# Shaping an antibody against a DUF3791 domain

A surface that mixes tyrosine rings and aliphatic side chains with acidic groups poses a chemical problem: a binder must cover the greasy parts without leaving buried charges unpaired. The target here is a DUF3791 domain-containing protein from Eggerthellaceae, or possibly one domain of it, and the binder is an antibody Fv. All structures and binding effects below are computed predictions rather than laboratory measurements.

Target sequence: MSEIERRKIDFSVFLLHRLSDRFERPAAHLYRELEPAKVFEGYVIPYYDVLHTLGEEYLVEDVIAYARNRGVML

Starting design: VH: EVQLVESGGGLVQPGGSLRLSCAASGFNFSRSYIHWVRQSPGKGLEWVARIYIDFDIIRYADSVKGRFTISADTSKNTAYLQMNSLRAEDTAIYYCSRIDVSGSGALGYWGQGTLVTVSS VL: DIQMTQSPILLSASVGDRVTITCRASQDISNNLAWYQQRTNGSPRLLIYSASSLQSGVPSRFSGSRSGTDFTLTISSLQPEDIADYYCQQAWSSYLTFGAGTKVEIK

In silico complex, binder last:
Amino acid sequence: MSEIERRKIDFSVFLLHRLSDRFERPAAHLYRELEPAKVFEGYVIPYYDVLHTLGEEYLVEDVIAYARNRGVML
Amino acid sequence: EVQLVESGGGLVQPGGSLRLSCAASGFNFSRSYIHWVRQSPGKGLEWVARIYIDFDIIRYADSVKGRFTISADTSKNTAYLQMNSLRAEDTAIYYCSRIDVSGSGALGYWGQGTLVTVSS
Amino acid sequence: DIQMTQSPILLSASVGDRVTITCRASQDISNNLAWYQQRTNGSPRLLIYSASSLQSGVPSRFSGSRSGTDFTLTISSLQPEDIADYYCQQAWSSYLTFGAGTKVEIK
Repeated sequence: MSEIERRKIDFSVFLLHRLSDRFERPAAHLYRELEPAKVFEGYVIPYYDVLHTLGEEYLVEDVIAYARNRGVML
Repeated sequence: EVQLVESGGGLVQPGGSLRLSCAASGFNFSRSYIHWVRQSPGKGLEWVARIYIDFDIIRYADSVKGRFTISADTSKNTAYLQMNSLRAEDTAIYYCSRIDVSGSGALGYWGQGTLVTVSS
Repeated sequence: DIQMTQSPILLSASVGDRVTITCRASQDISNNLAWYQQRTNGSPRLLIYSASSLQSGVPSRFSGSRSGTDFTLTISSLQPEDIADYYCQQAWSSYLTFGAGTKVEIK
């Protein structure tokens, strides 16, 4: 696994845990709710270069908006 | 070369409307965050609105929510700010700006600004 | 809202002086702070991002630092072209806020 691929995975795990804390839900359950909307494979991972530089609250707010725009009930 | 060029400013009466345009070039417009920031005499810089174009993720400052609408047309590489129900306190120079992808949400690129004057 | 308290409002200094502008955030914003320069009749220009990273094309006499919620912009040796207004800005939240600004002039 390349260094950049590892960083993208670590970032995705970090973000999932922030969402888990924010909603007080298990990370695994949130992941399953987010998967149909392609939150990680369609948004977080492909746009890593921009997203990982944002403030944590900025990032969390925009990920939530992305998911809600695609019908995820958060 | 990244360029942002604002247009559409002018003099308008209170309660009136204006549409500002931000013509963009030199970067991937659809993958960008575009912001509107305004500056009035004595009040400094005030963030107004932004859009993450690919995903239509939009935010407004409380002072303009319900009156202003940010949008983008990717076929024209142009962002817009539709300003309705204008008030004297909306008088300002309006800048469009783009985040620098290396810069942690910092506004790395700015247009020249367009002046909006709201006066009876 | 995250308030950015910037000081001083006005700073008069001589060419060659070391000048320091400070900005305090009302809460922890990590390193998500930027500094801008705006010359008369110009648009804002990004100087520093991520609290301490120098933007490409900005002279090395500019530097930024952080201590907790206190942020500092330093010009190590003030030049005549540095006469401008300076602003800090937080990007921790998607609701961006700016400091009120510091006018720097040559005495």

Numbering runs sequentially along each chain, not by an antibody scheme. Binder residues are marked VH or VL, and unmarked residues belong to the target. Each trial starts from the running best and is compared with it.

## CDR-H2 and the CDR3 loops

Problem: Does the VH I57R variant show enhanced predicted affinity over the running best?

Solution: No, it is greatly diminished. VH Ile57, in CDR-H2, rests against Tyr43, Asp62 and Tyr66. Arginine yields no reliable pose, so contacts cannot explain the loss, though a long, charged side chain plausibly suits this partly aromatic patch poorly.

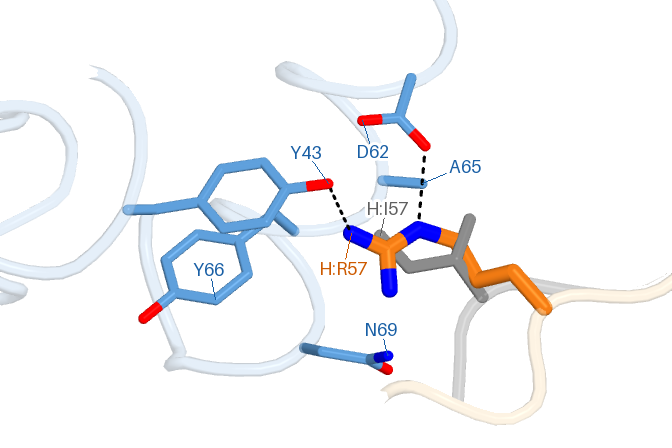
VH I57R near Tyr43, Asp62 and Tyr66, with the old side chain gray, the new one orange and target residues blue. Throughout, dashed lines are the polar contacts of just the one model drawn; the discussion ignores those that don't recur across predictions.

Problem: Does VL L96I weaken or strengthen predicted binding?

Solution: Neither; it's about steady. Both isomers only graze Tyr58 from CDR-L3, so moving the branch point probably matters little. Leucine stays.

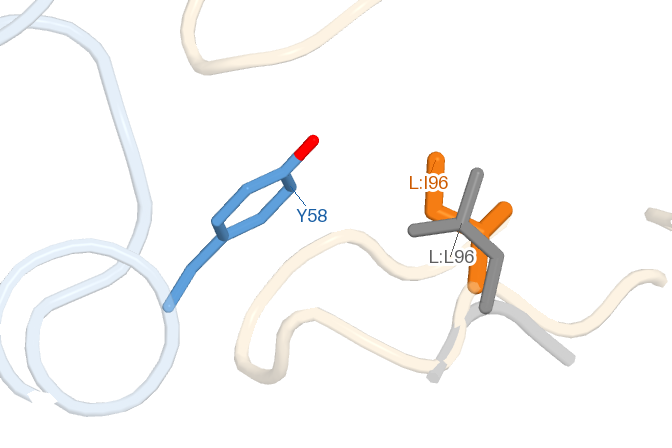
VL L96I beside Tyr58.

Problem: Does VH S104G + VL A91S impair modelled binding?

Solution: No, it improves binding, and the pair joins the running best. VH position 104, in CDR-H3, still brushes Thr53 and Leu54. VL position 91, in CDR-L3, keeps its backbone hydrogen bond with Gly55, while VL Ser94 loses its backbone bond to Glu61. These contacts do not explain the gain, and neither mutation can be credited alone.

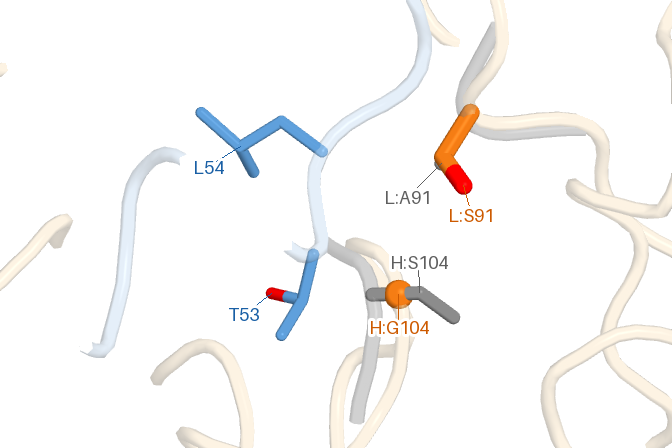
VH S104G + VL A91S, with Thr53 and Leu54.

## The tyrosine-rich patch and its surroundings

Problem: Would VH F55E help or hurt the predicted interaction?

Solution: Hurt. VH Phe55, in CDR-H2, lies against Tyr43, Tyr47 and Tyr66, and glutamate gives up Tyr47. VH Tyr33 gains a hydrogen bond to Tyr43 but leaves Leu54, and VH Arg59 loses its salt bridge with Asp62. A carboxylate seems a poor substitute for a ring among these tyrosines.

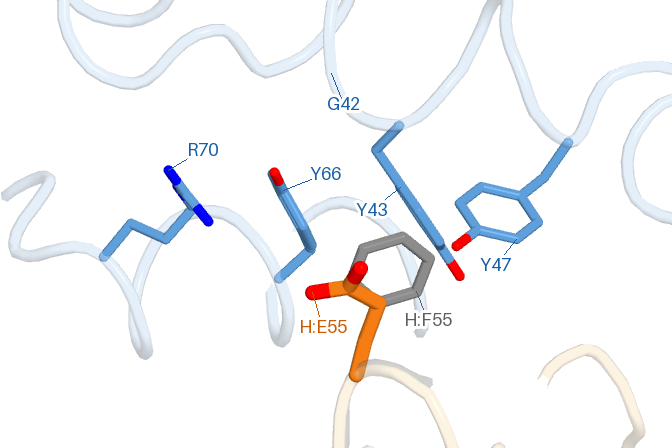
VH F55E among Tyr43, Tyr47 and Tyr66.

Problem: Does VH Y52F disrupt the modelled association with the target?

Solution: No, association is promoted, and the mutation is kept. The CDR-H2 ring still contacts Tyr43 and Tyr47 and now reaches Val50. Removing the hydroxyl probably lets it settle against nonpolar surface without burying a polar group.

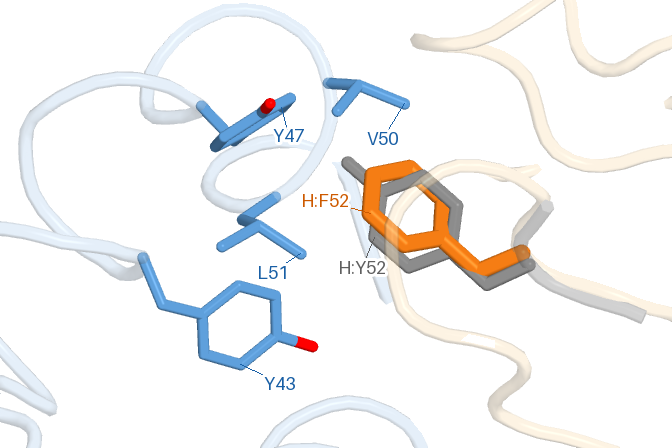
VH Y52F with Tyr43, Tyr47, Val50 and Leu51.

Problem: Does the VH F52N variant show enhanced computed affinity?

Solution: No, it is sharply diminished. Asparagine hydrogen-bonds to Tyr43 but abandons the ring's packing on Tyr43, Tyr47 and Val50. VH Tyr33 also slips off Tyr58. New polar links, from VH Tyr33 to Tyr43 and VH Arg59 to Glu61, apparently cannot repay the lost nonpolar contact.

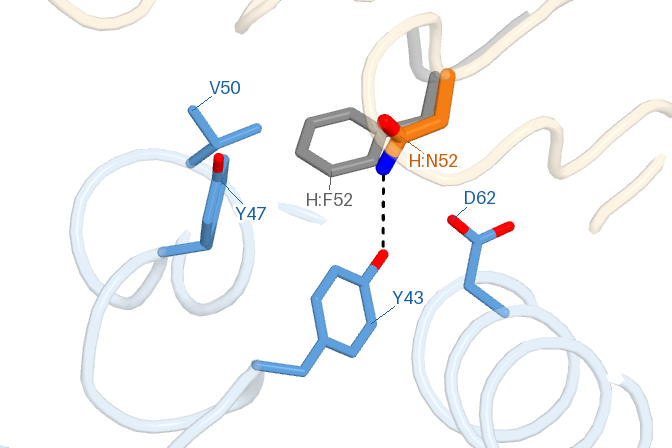
VH F52N with Tyr43, Tyr47, Val50 and Asp62.

Problem: Does VH I57L weaken or strengthen modelled binding?

Solution: Neither; it holds roughly level. Leucine keeps Tyr43, Asp62 and Tyr66 and adds Ala65, while VL Leu96 loses its packing on Tyr58. An aliphatic side chain of the same size appears to serve equally well, and isoleucine stays.

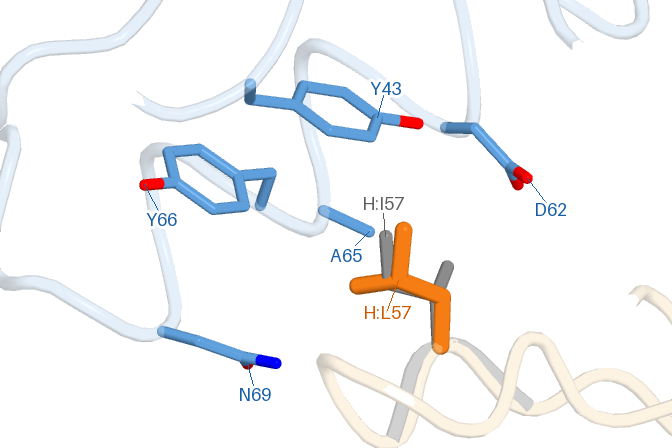
VH I57L with Tyr43, Asp62, Ala65 and Tyr66.

## CDR-H3 and the other VH loops

Problem: Does VH S102G impair predicted binding?

Solution: No, it improves binding and is carried forward. This CDR-H3 serine has no stable target contact, whereas glycine lightly meets Asp49 and Thr53. VL Ser94 comes away from Tyr58. Glycine's small size and backbone freedom may let the loop approach more closely.

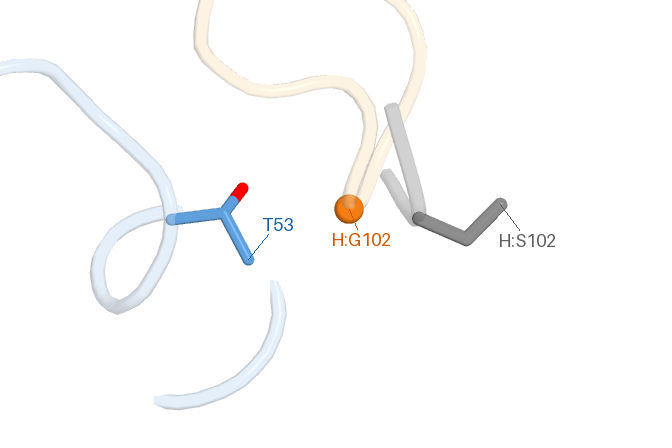
VH S102G near Thr53.

Problem: Would VH I57W help or hurt the computed interaction?

Solution: Hurt, badly. Tryptophan touches the same residues as leucine does, but its neighbours suffer: VH Phe52 leaves Tyr43, VH Arg50 leaves Tyr58, and VH Arg59 loses its bond to the Glu61 backbone. VH His35 and VL Ser94 do gain contact with Tyr58. Taken with arginine and leucine, the result suggests room for only a medium-sized nonpolar side chain.

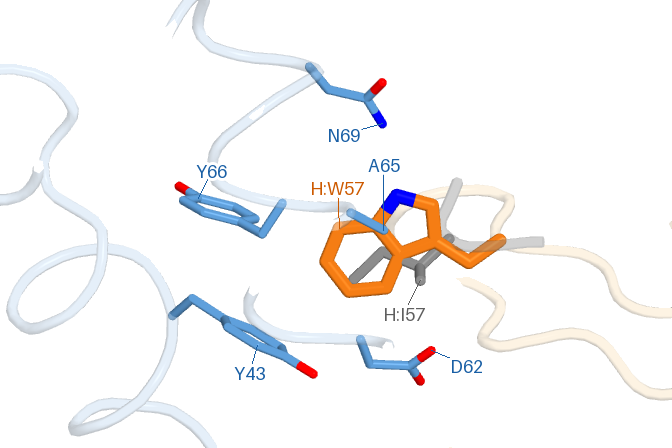
VH I57W with Tyr43, Asp62, Ala65 and Tyr66.

Problem: Does VH R31G disrupt the predicted association?

Solution: No, association is essentially unaffected. This CDR-H1 arginine bonds to the Pro46 backbone, lies on Tyr47 and forms a salt bridge with Asp49. Glycine merely skims Tyr47 and Val50, while the VH Asp56 backbone gains a bond to Asn69. Arginine's contacts may barely repay the cost of ordering and desolvating it, but it stays in the running best.

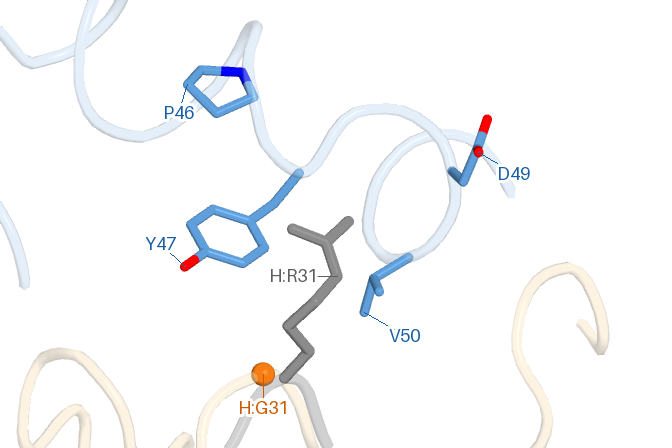
VH R31G with Pro46, Tyr47, Asp49 and Val50.

Problem: Does the VH G104L variant show enhanced modelled affinity?

Solution: No, it is diminished. The backbone still bonds to Thr53, but VH Val101 leaves Asp49, VL Asn32 loses its bond to the Thr53 backbone, and VL Trp92 leaves Gly55. Renewed VL Ser94 contacts with Tyr58 and Glu61 do not compensate. The added bulk probably crowds this target loop.

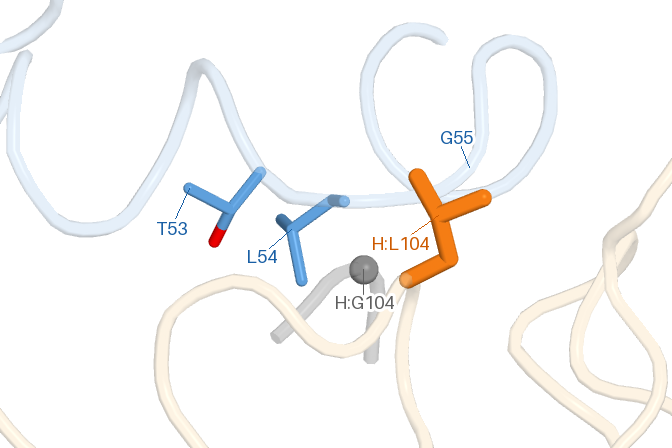
VH G104L beside Thr53, Leu54 and Gly55.

## CDR-H3 and CDR-L3 around the target's loop

Problem: Does VH G102S + VL S91A weaken or strengthen predicted binding?

Solution: Weakens. Both mutations restore starting residues. VL position 91 grazes Gly55 and Tyr58 either way, but VH Ser102 loses touch with the target. VH Gly104 and VL Asn32 lose their bonds to Thr53, and VH Val101 leaves Asp49, although VL Ser94 gains contacts. This agrees with the benefit of VH S102G alone and leaves the role of VL Ser91 unresolved.

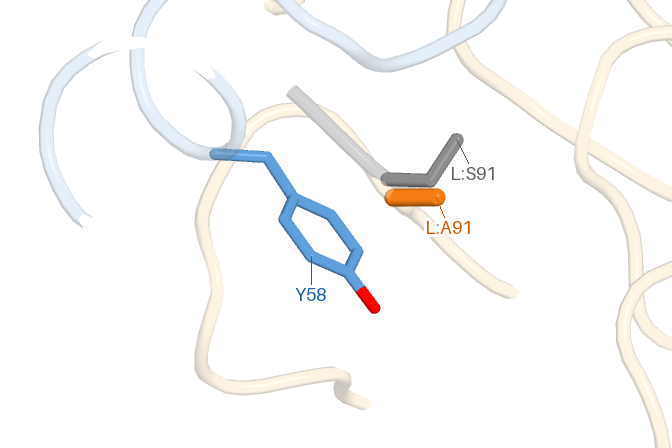
The VL S91A mutation beside Tyr58.

Problem: Does VL W92S impair computed binding?

Solution: No; binding is left about intact. Serine gives up tryptophan's packing on Gly55, Glu56 and Glu57 but preserves the backbone hydrogen bonds with Glu57 and Tyr58. VL Ser91 gains packing on Tyr58, and VL Asn32 loses its Thr53 bond. The main chain seems to matter more here than the ring. Tryptophan is retained.

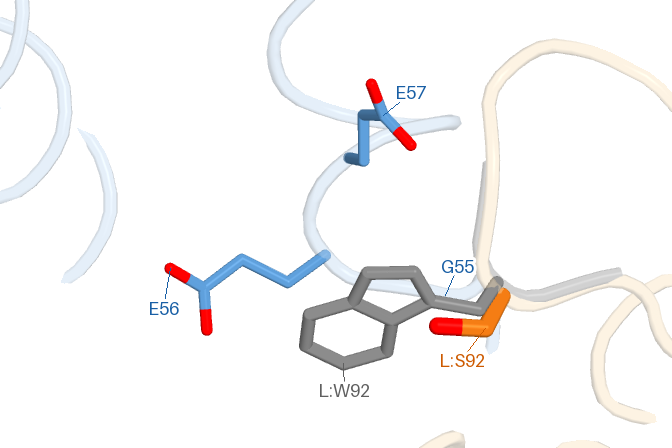
VL W92S with Gly55, Glu56 and Glu57.

## CDR-H1 and CDR-H3

Problem: Would VH Y33R help or hurt the modelled interaction?

Solution: Hurt. VH Tyr33, in CDR-H1, covers Val50, Leu54, Tyr58 and Asp62 and hydrogen-bonds to that aspartate. Arginine keeps Tyr58, bonds to Tyr43 and forms a salt bridge with Asp62, but loses Val50 and Leu54. The bridge from VH Arg31 to Asp49 also breaks. Charge pairing apparently cannot replace the ring's fit.

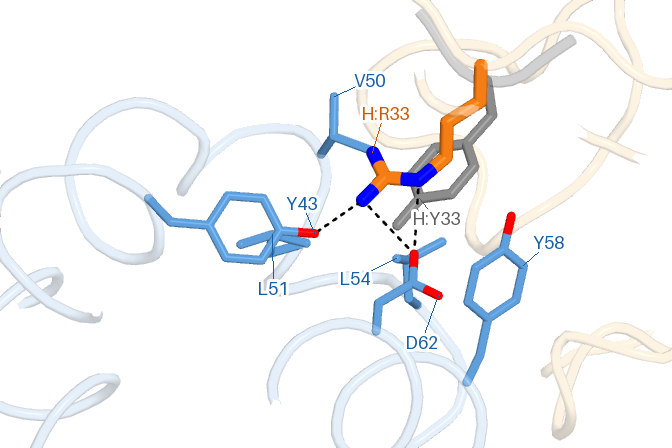
VH Y33R with Tyr43, Val50, Leu54, Tyr58 and Asp62.

Problem: Does VH Y33W disrupt the computed association?

Solution: Yes, association is weakened. Tryptophan keeps Val50, Tyr58 and the Asp62 hydrogen bond, and it reaches Tyr43, Tyr47 and Leu51. Yet it no longer packs on Leu54 or Asp62, and VL Leu96 leaves Tyr58. Both replacements lose Leu54, which suggests that tyrosine's particular fit counts for more than wider contact.

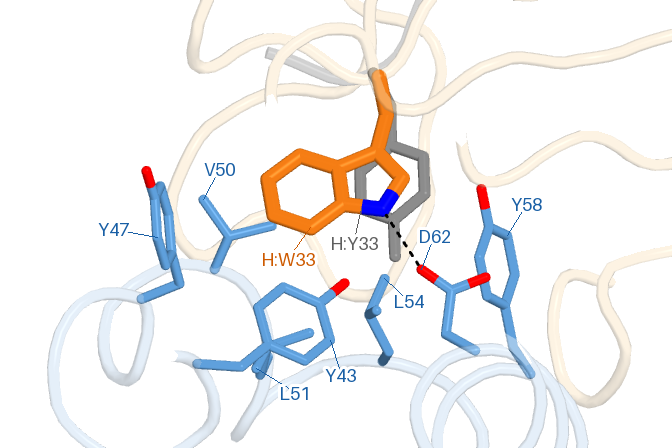
VH Y33W with Tyr47, Val50, Leu51, Leu54, Tyr58 and Asp62.

Problem: Does the VH D100L variant show enhanced predicted affinity?

Solution: Yes, it is enhanced, and the mutation is kept. Neither side chain at this CDR-H3 position makes a lasting target contact, and VH Phe52 loses its packing on Tyr43, so contacts do not explain the gain. Removing a negative charge near an acidic surface may help, as might a change in loop shape.

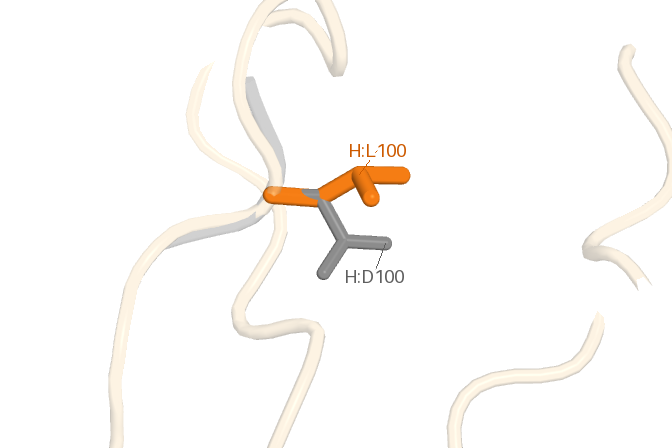
VH D100L, with no target residue close enough to be drawn.

## What this target wants

The best design carries VH Y52F + D100L + S102G + S104G and VL A91S. It is predicted to bind far better than the start, with a confidently modelled interface.

Final design: VH: EVQLVESGGGLVQPGGSLRLSCAASGFNFSRSYIHWVRQSPGKGLEWVARIFIDFDIIRYADSVKGRFTISADTSKNTAYLQMNSLRAEDTAIYYCSRILVGGGGALGYWGQGTLVTVSS VL: DIQMTQSPILLSASVGDRVTITCRASQDISNNLAWYQQRTNGSPRLLIYSASSLQSGVPSRFSGSRSGTDFTLTISSLQPEDIADYYCQQSWSSYLTFGAGTKVEIK

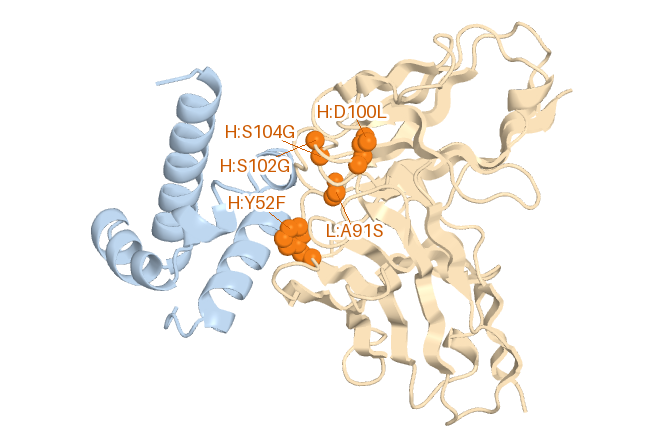
The final complex, with the target pale blue, the binder pale orange and the side chains that differ from the start as orange spheres.

The predictions favor a closely fitted nonpolar core: phenylalanine at VH positions 52 and 55, and isoleucine or leucine at VH position 57, against the patch formed by Tyr43, Tyr47 and Tyr66. They favor tyrosine at VH position 33, spanning Val50, Leu54 and Tyr58 while bonding to Asp62. In the final model, VH Arg50 and VH Arg59 pair with Asp62 and Glu61, though neither is varied in these trials.

In CDR-H3, the predictions favor glycine at VH positions 102 and 104, whose backbones bond to Thr53, and leucine over aspartate at VH position 100. CDR-L3 holds Gly55, Glu57 and Tyr58 through backbone hydrogen bonds, and the large side chains of VL Trp92 and VH Arg31 each appear dispensable. The changes to avoid, by these predictions, are charged or small polar replacements in the core, tryptophan at VH position 33 or 57, and bulk beside Thr53.